The target was the PaaX-like central Cas2-like domain-containing transcriptional repressor protein from the Parcubacteria group.

Target sequence: MIDRLKRKNIIEKQLTGVILSKNGKEYVRRKIDSLKQFSKPKNISKDKNLLLMFDVPTERKPEREWLRWHLKKFDYMMIQKSVWVGPSPLPAEFKKYLEEIKLDKCIRIFKLARSYIE

Starting binder, an 85-residue miniprotein: MSLEEFYEEKKREFFRLLDETKGLSEEERERELDKFAEEVYEEAKRRFPNENLKGVRRVYDEEDEKGPAFAILILPNKGVYVFPR

The predicted pose of the binder on its target:
Amino acid sequence: MIDRLKRKNIIEKQLTGVILSKNGKEYVRRKIDSLKQFSKPKNISKDKNLLLMFDVPTERKPEREWLRWHLKKFDYMMIQKSVWVGPSPLPAEFKKYLEEIKLDKCIRIFKLARSYIE
Amino acid sequence: MSLEEFYEEKKREFFRLLDETKGLSEEERERELDKFAEEVYEEAKRRFPNENLKGVRRVYDEEDEKGPAFAILILPNKGVYVFPR
């Protein structure tokens, strides 16, 4: 994985380790744009009844950013790093797509016994 | 005692409680499990006062509505502990 990214001049090593170069930032953006885009559901519950946790590998950073962007669009909120709460259910077509791109294996979804209140 | 050791202690207590509550109605069992979650959270606050604890949450697997599980939302930077089913 990392060797492929180096070959494309995507990764630049500096003082703090691996940092994305300009080519790396462009690659991430293009990959995100290539992923299917989903609209905000019409009838979103105001209750935050789903707990969503994910651990997406670094080499799949574009998919992680794409996921985060859609979770925000679906009115999910981040309560901890990679832990989100939001309305039930997660849109069915979105869930199906997660399986198609094999991102579902990086994600755990739980129903909350009581709606989340900050 | 570490937070991880506390978690393992409460995990053992949770499994014991699941066994002890098998004979109760679902409503009664849910109340006992809610009570346990609150007690765990209050104890965690006392034992780890310098941790930024979020709370303890009861959860269910999205596809398994028949059995309870627990999530401990213990710390903002240390993740969520979910008791296995």
């Amino acid at each position: 994985m990392i060797d492929r990214l180096k070959r494309k001049n995507i990764i630049e090593k500096q003082l703090t380790g691996v940092i994305l170069s300009k080519n790396g930032k462009e690659y991430v953006r293009r990959k995100i744009d290539s992923l299917k885009q989903f609209s905000k559901p019409k009838n979103i519950s105001k209750d935050k009844n789903l707990l969503l946790m994910f651990d997406v590998p670094t080499e799949r950073k574009p998919e992680r950013e794409w996921l985060r962007w859609h979770l925000k669009k679906f009115d999910y909120m981040m309560i901890q790093k990679s832990v989100w709460v939001g309305p039930s259910p997660l849109p069915a077509e979105f869930k199906k797509y997660l399986e198609e791109i094999k991102l579902d294996k990086c994600i755990r979804i739980f129903k909350l016994a009581r709606s989340y209140i900050e | 005692m570490s937070l991880e050791e506390f978690y393992e202690e409460k995990k053992r207590e949770f499994f014991r409680l699941l066994d002890e509550t098998k004979g109760l109605s679902e409503e009664e069992r849910e109340r006992e499990l809610d009570k346990f979650a609150e007690e765990v959270y209050e104890e965690a606050k006392r034992r780890f006062p310098n941790e930024n604890l979020k709370g303890v949450r009861r959860v269910y697997d999205e596809e398994d509505e028949k059995g309870p599980a627990f999530a401990i939302l213990i710390l903002p930077n240390k993740g969520v502990y979910v008791f296995p089913r």

All the structures and effects on binding that follow were predicted by computer, and none was measured.

## Design 1: Glu30Asp and Pro84Glu

We began with Glu30Asp in the binder's second helix and Pro84Glu in its tail. The starting binder had no reliable placement, so neither old residue had known contacts. The pair appeared to improve predicted binding, and this became the best design so far. Glu84 formed a salt bridge with target Arg108, while Asp30 made no lasting contact. The bridge was the likelier explanation, though this design could not separate the two substitutions.

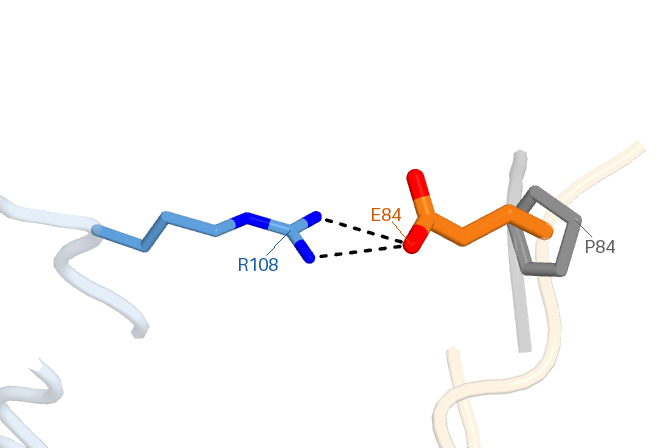
Pro84Glu beside target Arg108, with the old side chain in gray, the new one in orange and the target in blue. Here and below, any dashes link polar atoms that lie close in one sampled model; the discussion ignores those that don't recur across predictions.

## Design 2: Arg58Ala and Ile72Phe

Binder Arg58, in the first strand, rested against target Ala113 and shared backbone hydrogen bonding with it, close to the like-charged target Arg114. Ile72, in the second strand, touched target Phe110. What Arg58Ala with Ile72Phe did to predicted binding was reduce it sharply. The binder could no longer be placed with confidence. Lost packing at 58 or crowding at 72 might have been responsible.

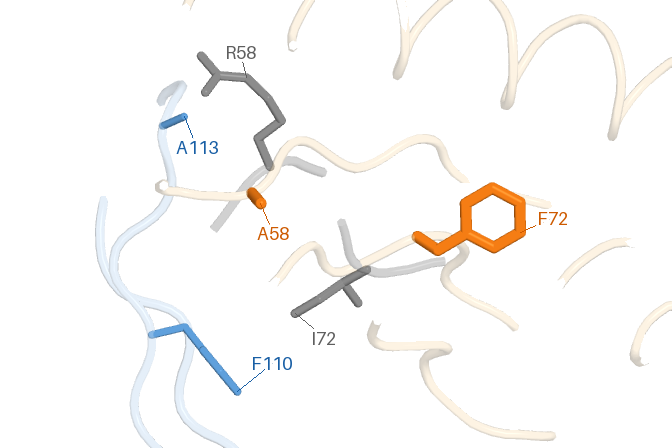
Arg58Ala and Ile72Phe laid onto the earlier pose, with target Phe110 and Ala113.

## Design 3: Asp61Leu and Glu62Ser

At the end of the binder's first strand, Asp61 grazed target Ile109. The adjoining loop residue, Glu62, lay against Ile109 and formed a salt bridge with target Lys95. With Asp61Leu and Glu62Ser, predicted affinity came out behind the best design so far. No dependable pose emerged. Removing two negative charges beside a lysine- and arginine-rich surface was a plausible cause.

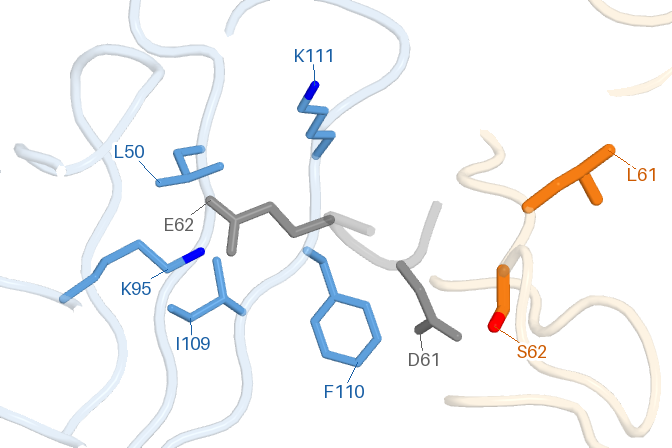
Asp61Leu and Glu62Ser laid onto the earlier pose, with target Lys95, Ile109 and neighbors.

## Design 4: Lys54Tyr

Lys54, in the binder's first strand, hydrogen-bonded to the backbone of target Ile79. Lys54Tyr appeared to impair modelled binding. The tyrosine only brushed target Ile79, Gln80 and Tyr116. Its rigid ring had apparently given up the flexible lysine's hydrogen bond without finding a snug fit in return.

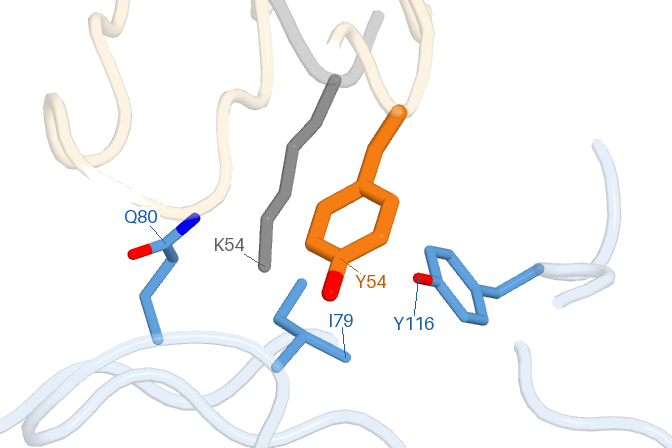
Lys54Tyr with target Ile79, Gln80 and Tyr116.

## Design 5: Phe70Leu and Tyr81Thr

Phe70Leu and Tyr81Thr replaced aromatics in the binder's second and third strands, neither of which had a consistent hold on the target. Their effect on predicted binding was to improve it, and both were carried forward. The new residues stayed off the target too, and binder Arg57 and Val59 actually lost their packing against target Leu112. The contacts did not explain this gain.

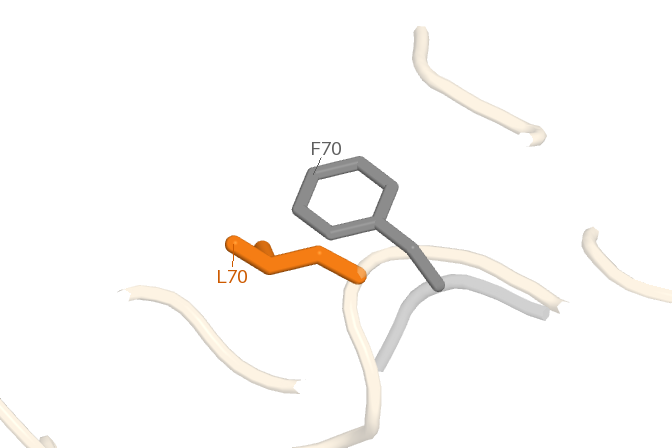
Phe70Leu, with no target residue near enough to draw.

## Design 6: Tyr60Phe and Glu62Trp

Binder Tyr60, in the first strand, paired its backbone with target Lys111 and touched target Ala113, while Glu62 still met target Lys95 and Ile109. For Tyr60Phe with Glu62Trp, computed affinity fell behind the best design so far. Phe60 kept the backbone pairing but lost Ala113. Trp62 lay against Lys95 and Ile109 and bonded to the latter's backbone, and binder Val59 regained target Leu112. As in Design 3, the salt bridge was gone, suggesting that charge mattered at 62, although neither design changed that position alone.

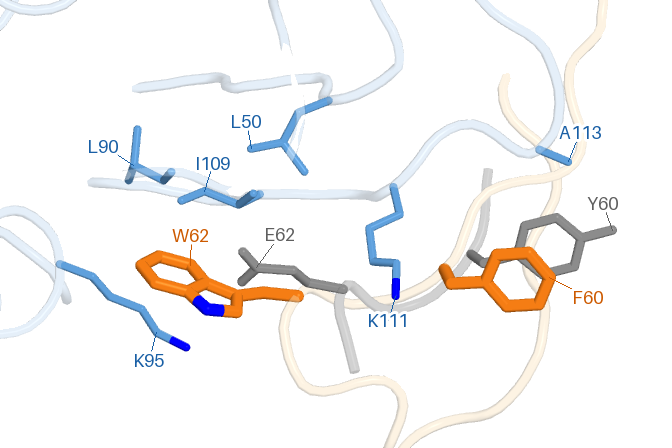
Tyr60Phe and Glu62Trp with target Lys95, Ile109, Lys111, Ala113 and neighbors.

## Design 7: Leu75Gly

Leu75, in the loop after the binder's second strand, made glancing contact with target Ile79 and Gln80. Leu75Gly appeared to have essentially no effect on predicted binding, so leucine stayed. Glycine still skimmed Gln80, the backbone of binder Gly79 hydrogen-bonded to that glutamine, and binder Val59 reached target Leu112. Either the leucine contributed little at this stage or those gains offset its removal.

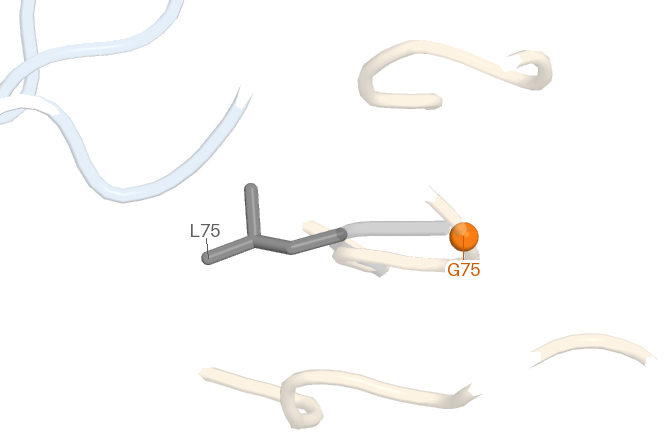
Leu75Gly, with the old binder laid onto the new pose and no target residue near enough to draw.

## Design 8: Gly79Tyr and Val80Phe

In the binder's third strand, Gly79 lightly touched target Gln80, and Val80 nestled against target Met53 and Val83. What Gly79Tyr with Val80Phe did to modelled binding was weaken it. Tyr79 still only grazed Gln80, and Phe80 kept Met53 but lost Val83, though the backbone of binder Ile74 gained a hydrogen bond to Gln80. The ring at 80 may have fitted poorly, or the strand may have needed its flexible glycine.

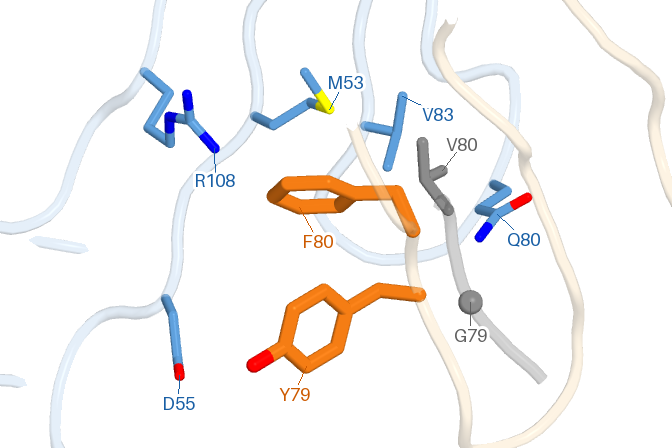
Gly79Tyr and Val80Phe with target Met53, Gln80, Val83 and neighbors.

## Design 9: Val59Tyr and Pro76Leu

Val59, midway along the binder's first strand, sat against target Phe110, and the loop residue Pro76 brushed target Gln80. With Val59Tyr and Pro76Leu, expected affinity came out far behind the best design so far. The binder had no convincing placement. A bulky tyrosine could have pushed the paired strands apart, but losing the proline could also have loosened the loop.

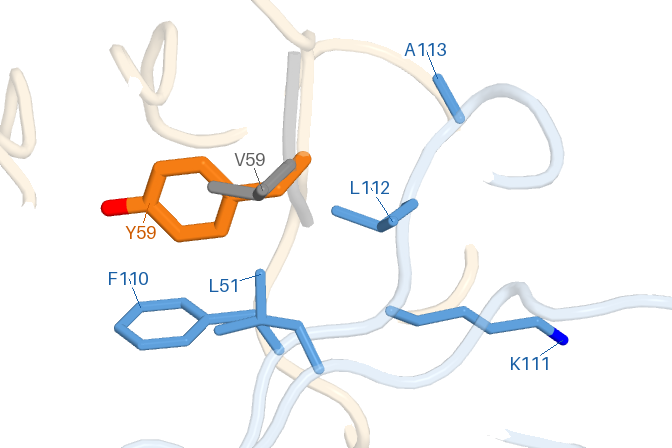
Val59Tyr with target Leu51 and the stretch from Phe110 to Ala113.

## Design 10: Pro76Lys

Pro76Lys changed that binder proline beside target Gln80 on its own. It appeared to impair predicted binding. The backbones of binder Lys76 and Gly79 both hydrogen-bonded to Gln80, and binder Arg57 regained target Leu112, but binder Val80 slipped off target Val83. Proline may have been holding the loop in a useful shape, which would also fit Design 9.

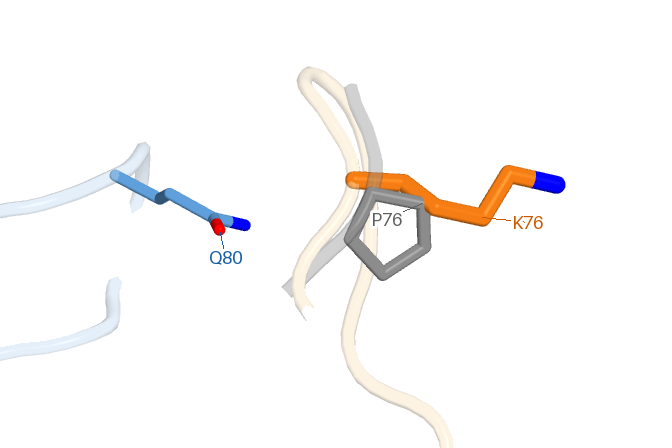
Pro76Lys beside target Gln80.

## Design 11: Arg58Met

Arg58Met removed the charge from the binder residue that paired with target Ala113 and lay near the positive target Arg114. Its effect on computed binding was a large reduction. Methionine kept both the backbone bonding and the packing with Ala113, yet the binder's pose shifted. Those local contacts did not account for the loss, but arginine seemed to help position the binder despite the nearby like charge.

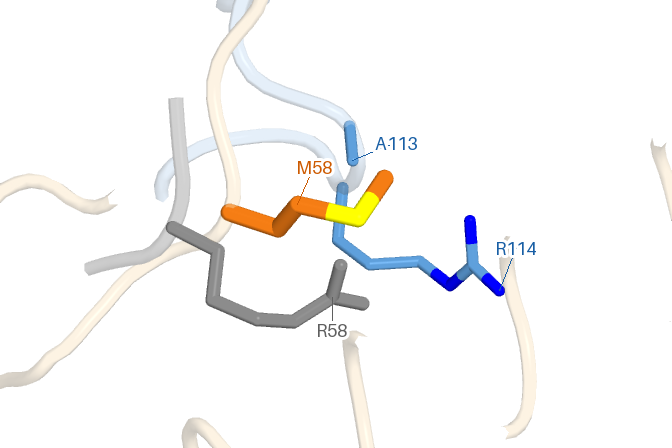
Arg58Met with target Ala113 and Arg114.

## Design 12: Glu84Pro

Glu84Pro returned the binder's tail to its starting residue, replacing the glutamate paired with target Arg108. Predicted affinity finished far behind the best design so far. Proline found no stable contact, and binder Val59 picking up target Leu112 did not compensate. Because Asp30 remained, this isolated position 84 and supported the salt bridge as the main source of the gain in Design 1.

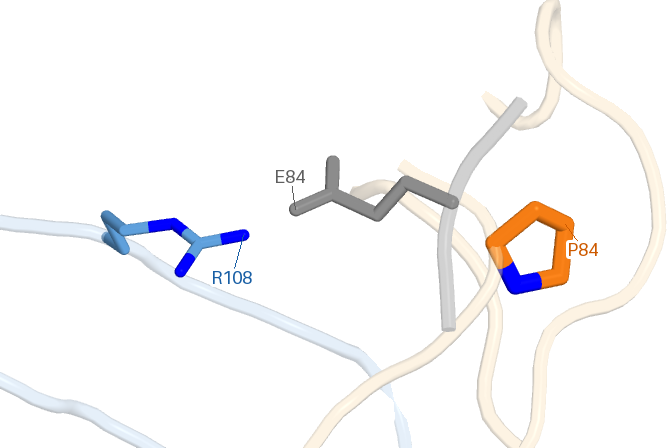
Glu84Pro beside target Arg108.

## Design 13: Leu73Lys

Leu73, in the binder's second strand, made hydrophobic contact with target Leu51. Leu73Lys appeared to impair predicted binding severely. No trustworthy pose remained. Burying a charged amine against a leucine is costly, and that probably made lysine a poor match here.

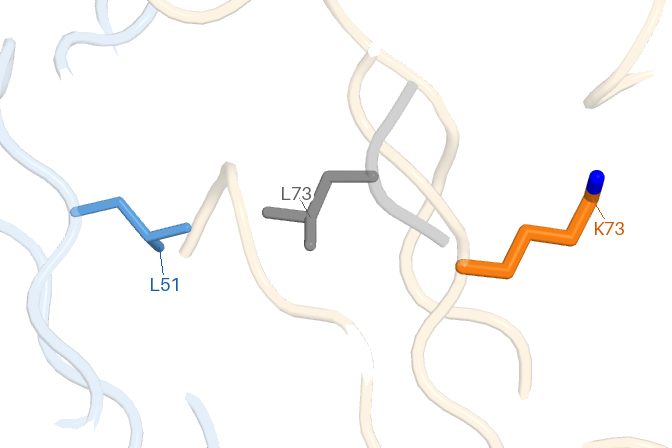
Leu73Lys laid onto the earlier pose, with target Leu51.

## Design 14: Arg58Ile and Val59Ser

Arg58Ile and Val59Ser changed adjacent binder residues that rested on target Ala113 and Phe110, respectively. What they did to modelled binding was cut it greatly. The binder's position became uncertain. Serine offered little hydrophobic surface for Phe110, but replacing Arg58 alone had already been very costly, so Val59Ser could not be judged separately.

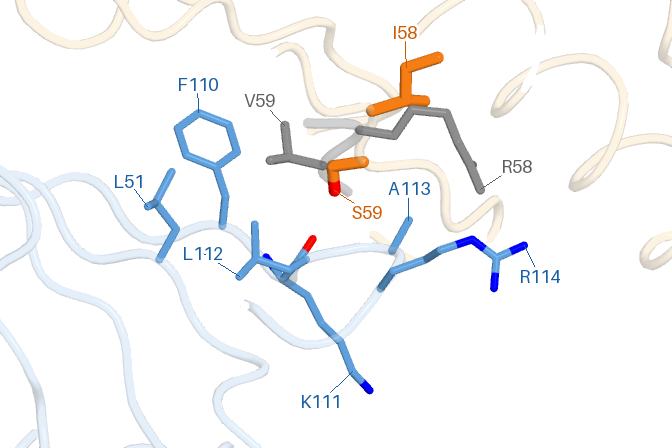
Arg58Ile and Val59Ser laid onto the earlier pose, with target Phe110, Ala113, Arg114 and neighbors.

## Design 15: Arg57Tyr

Arg57, in the binder's first strand, leaned on target Tyr116. With Arg57Tyr, predicted affinity came out ahead, making this the best design so far. Tyrosine packed against target Leu112, Arg114 and Tyr116 and hydrogen-bonded to the backbone of target Ile117. Binder Val59, Leu73 and Leu75 also settled against target Leu112, Tyr116 and Ile79, respectively, and binder Arg58 no longer sat close to Arg114. A neutral ring probably suited this partly hydrophobic, positively charged patch better than arginine had.

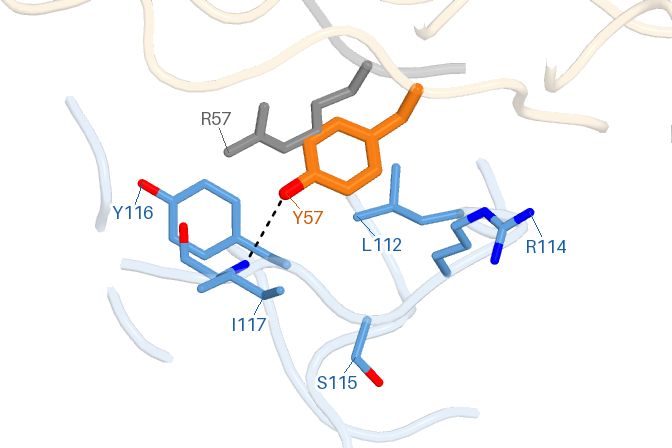
Arg57Tyr with target Leu112, Arg114, Tyr116 and Ile117.

## Design 16: Leu73Trp

Binder Leu73 now rested on target Tyr116. Leu73Trp appeared to weaken computed binding. Tryptophan held no regular contact with the target, and binder Leu75 lost target Ile79. Taken with the lysine result, this suggested that position 73 needed a nonpolar side chain of moderate size.

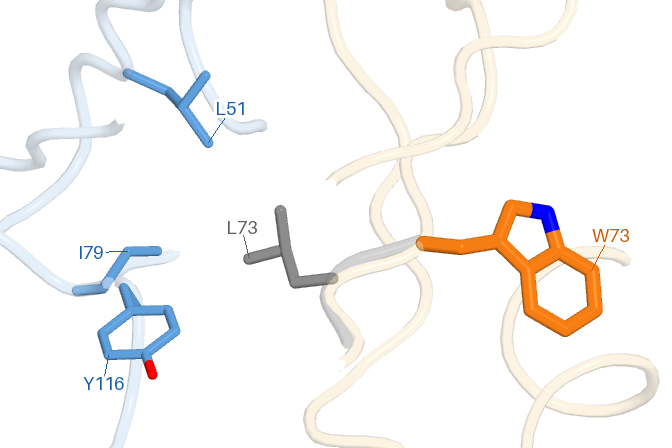
Leu73Trp with target Leu51, Ile79 and Tyr116.

## Design 17: Val80Leu

Val80Leu lengthened a side chain in the binder's third strand that by now touched target Met53. Its effect on predicted binding was to reduce it. Leucine reached target Leu51 and Val83 as well as Met53, so the contacts alone did not explain the decline. Valine's compact, strand-favoring shape may have mattered more, consistent with the phenylalanine in Design 8.

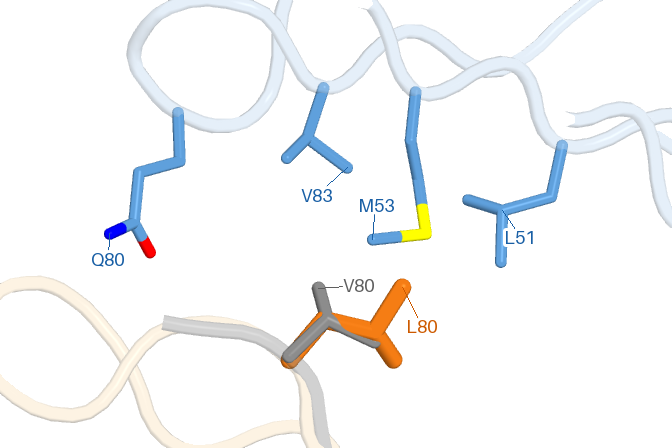
Val80Leu with target Leu51, Met53, Gln80 and Val83.

## Design 18: Tyr41Glu

Tyr41, in the binder's second helix, had no persistent contact with the target. With Tyr41Glu, expected affinity came out ahead of the best design so far, and the substitution was kept. Glu41 formed a salt bridge with target Arg114, and the backbone of binder Val56 hydrogen-bonded to that same arginine, while binder Tyr57 lost its bond to target Ile117. Giving Arg114 an opposite charge probably outweighed that loss.

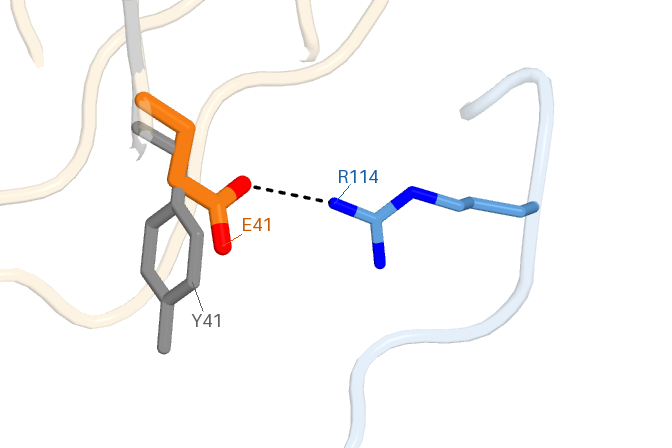
Tyr41Glu beside target Arg114.

## What the target wanted

Design 18 was the best overall, carrying Glu30Asp, Tyr41Glu, Arg57Tyr, Phe70Leu, Tyr81Thr and Pro84Glu. It had a confidently modelled interface and was predicted to bind far better than the starting binder.

Final sequence: MSLEEFYEEKKREFFRLLDETKGLSEEERDRELDKFAEEVEEEAKRRFPNENLKGVYRVYDEEDEKGPALAILILPNKGVTVFER

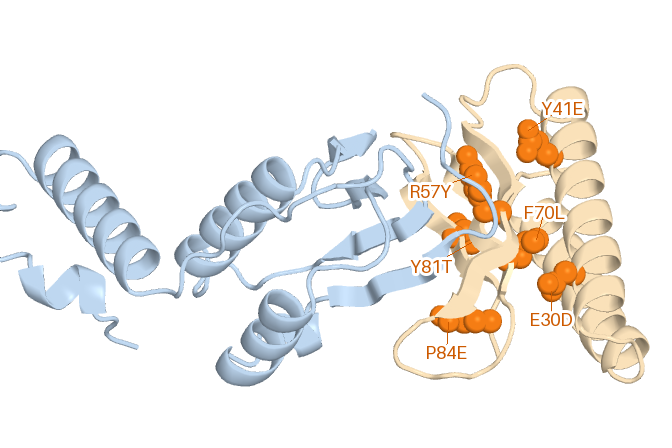
The final complex, with the target in pale blue, the binder in pale orange and the side chains changed from the start as orange spheres.

The predictions favored a binder strand running along the target's edge, with the backbones of binder residues 58, 60 and 62 paired to target Ala113, Lys111 and Ile109. They favored tyrosine at binder position 57, against target Leu112, Arg114 and Tyr116, and arginine at 58, although the contacts never explained that preference.

Beside the strand, they favored modest hydrophobic side chains: binder Leu73 on target Tyr116 and binder Val80 on target Met53. Binder Val59 and Val82 covered target Phe110, though neither was tested alone, and proline was preferred at 76, near target Gln80.

Around this core, they favored acids facing the target's positive charges. Binder Glu84 with target Arg108 and binder Glu41 with target Arg114 had the clearest support. Binder Asp61 also paired with Arg108, and binder Glu62 and Glu63 with target Lys95, although Glu63 lay near the like-charged target Glu99.

The predictions argued against removing the acid at 84 and, less directly, at 62, against replacing binder Lys54 with an aromatic or Arg58 with a nonpolar residue, and against charge at 73 or extra bulk at 73 and 80, even where a larger side chain touched more of the target.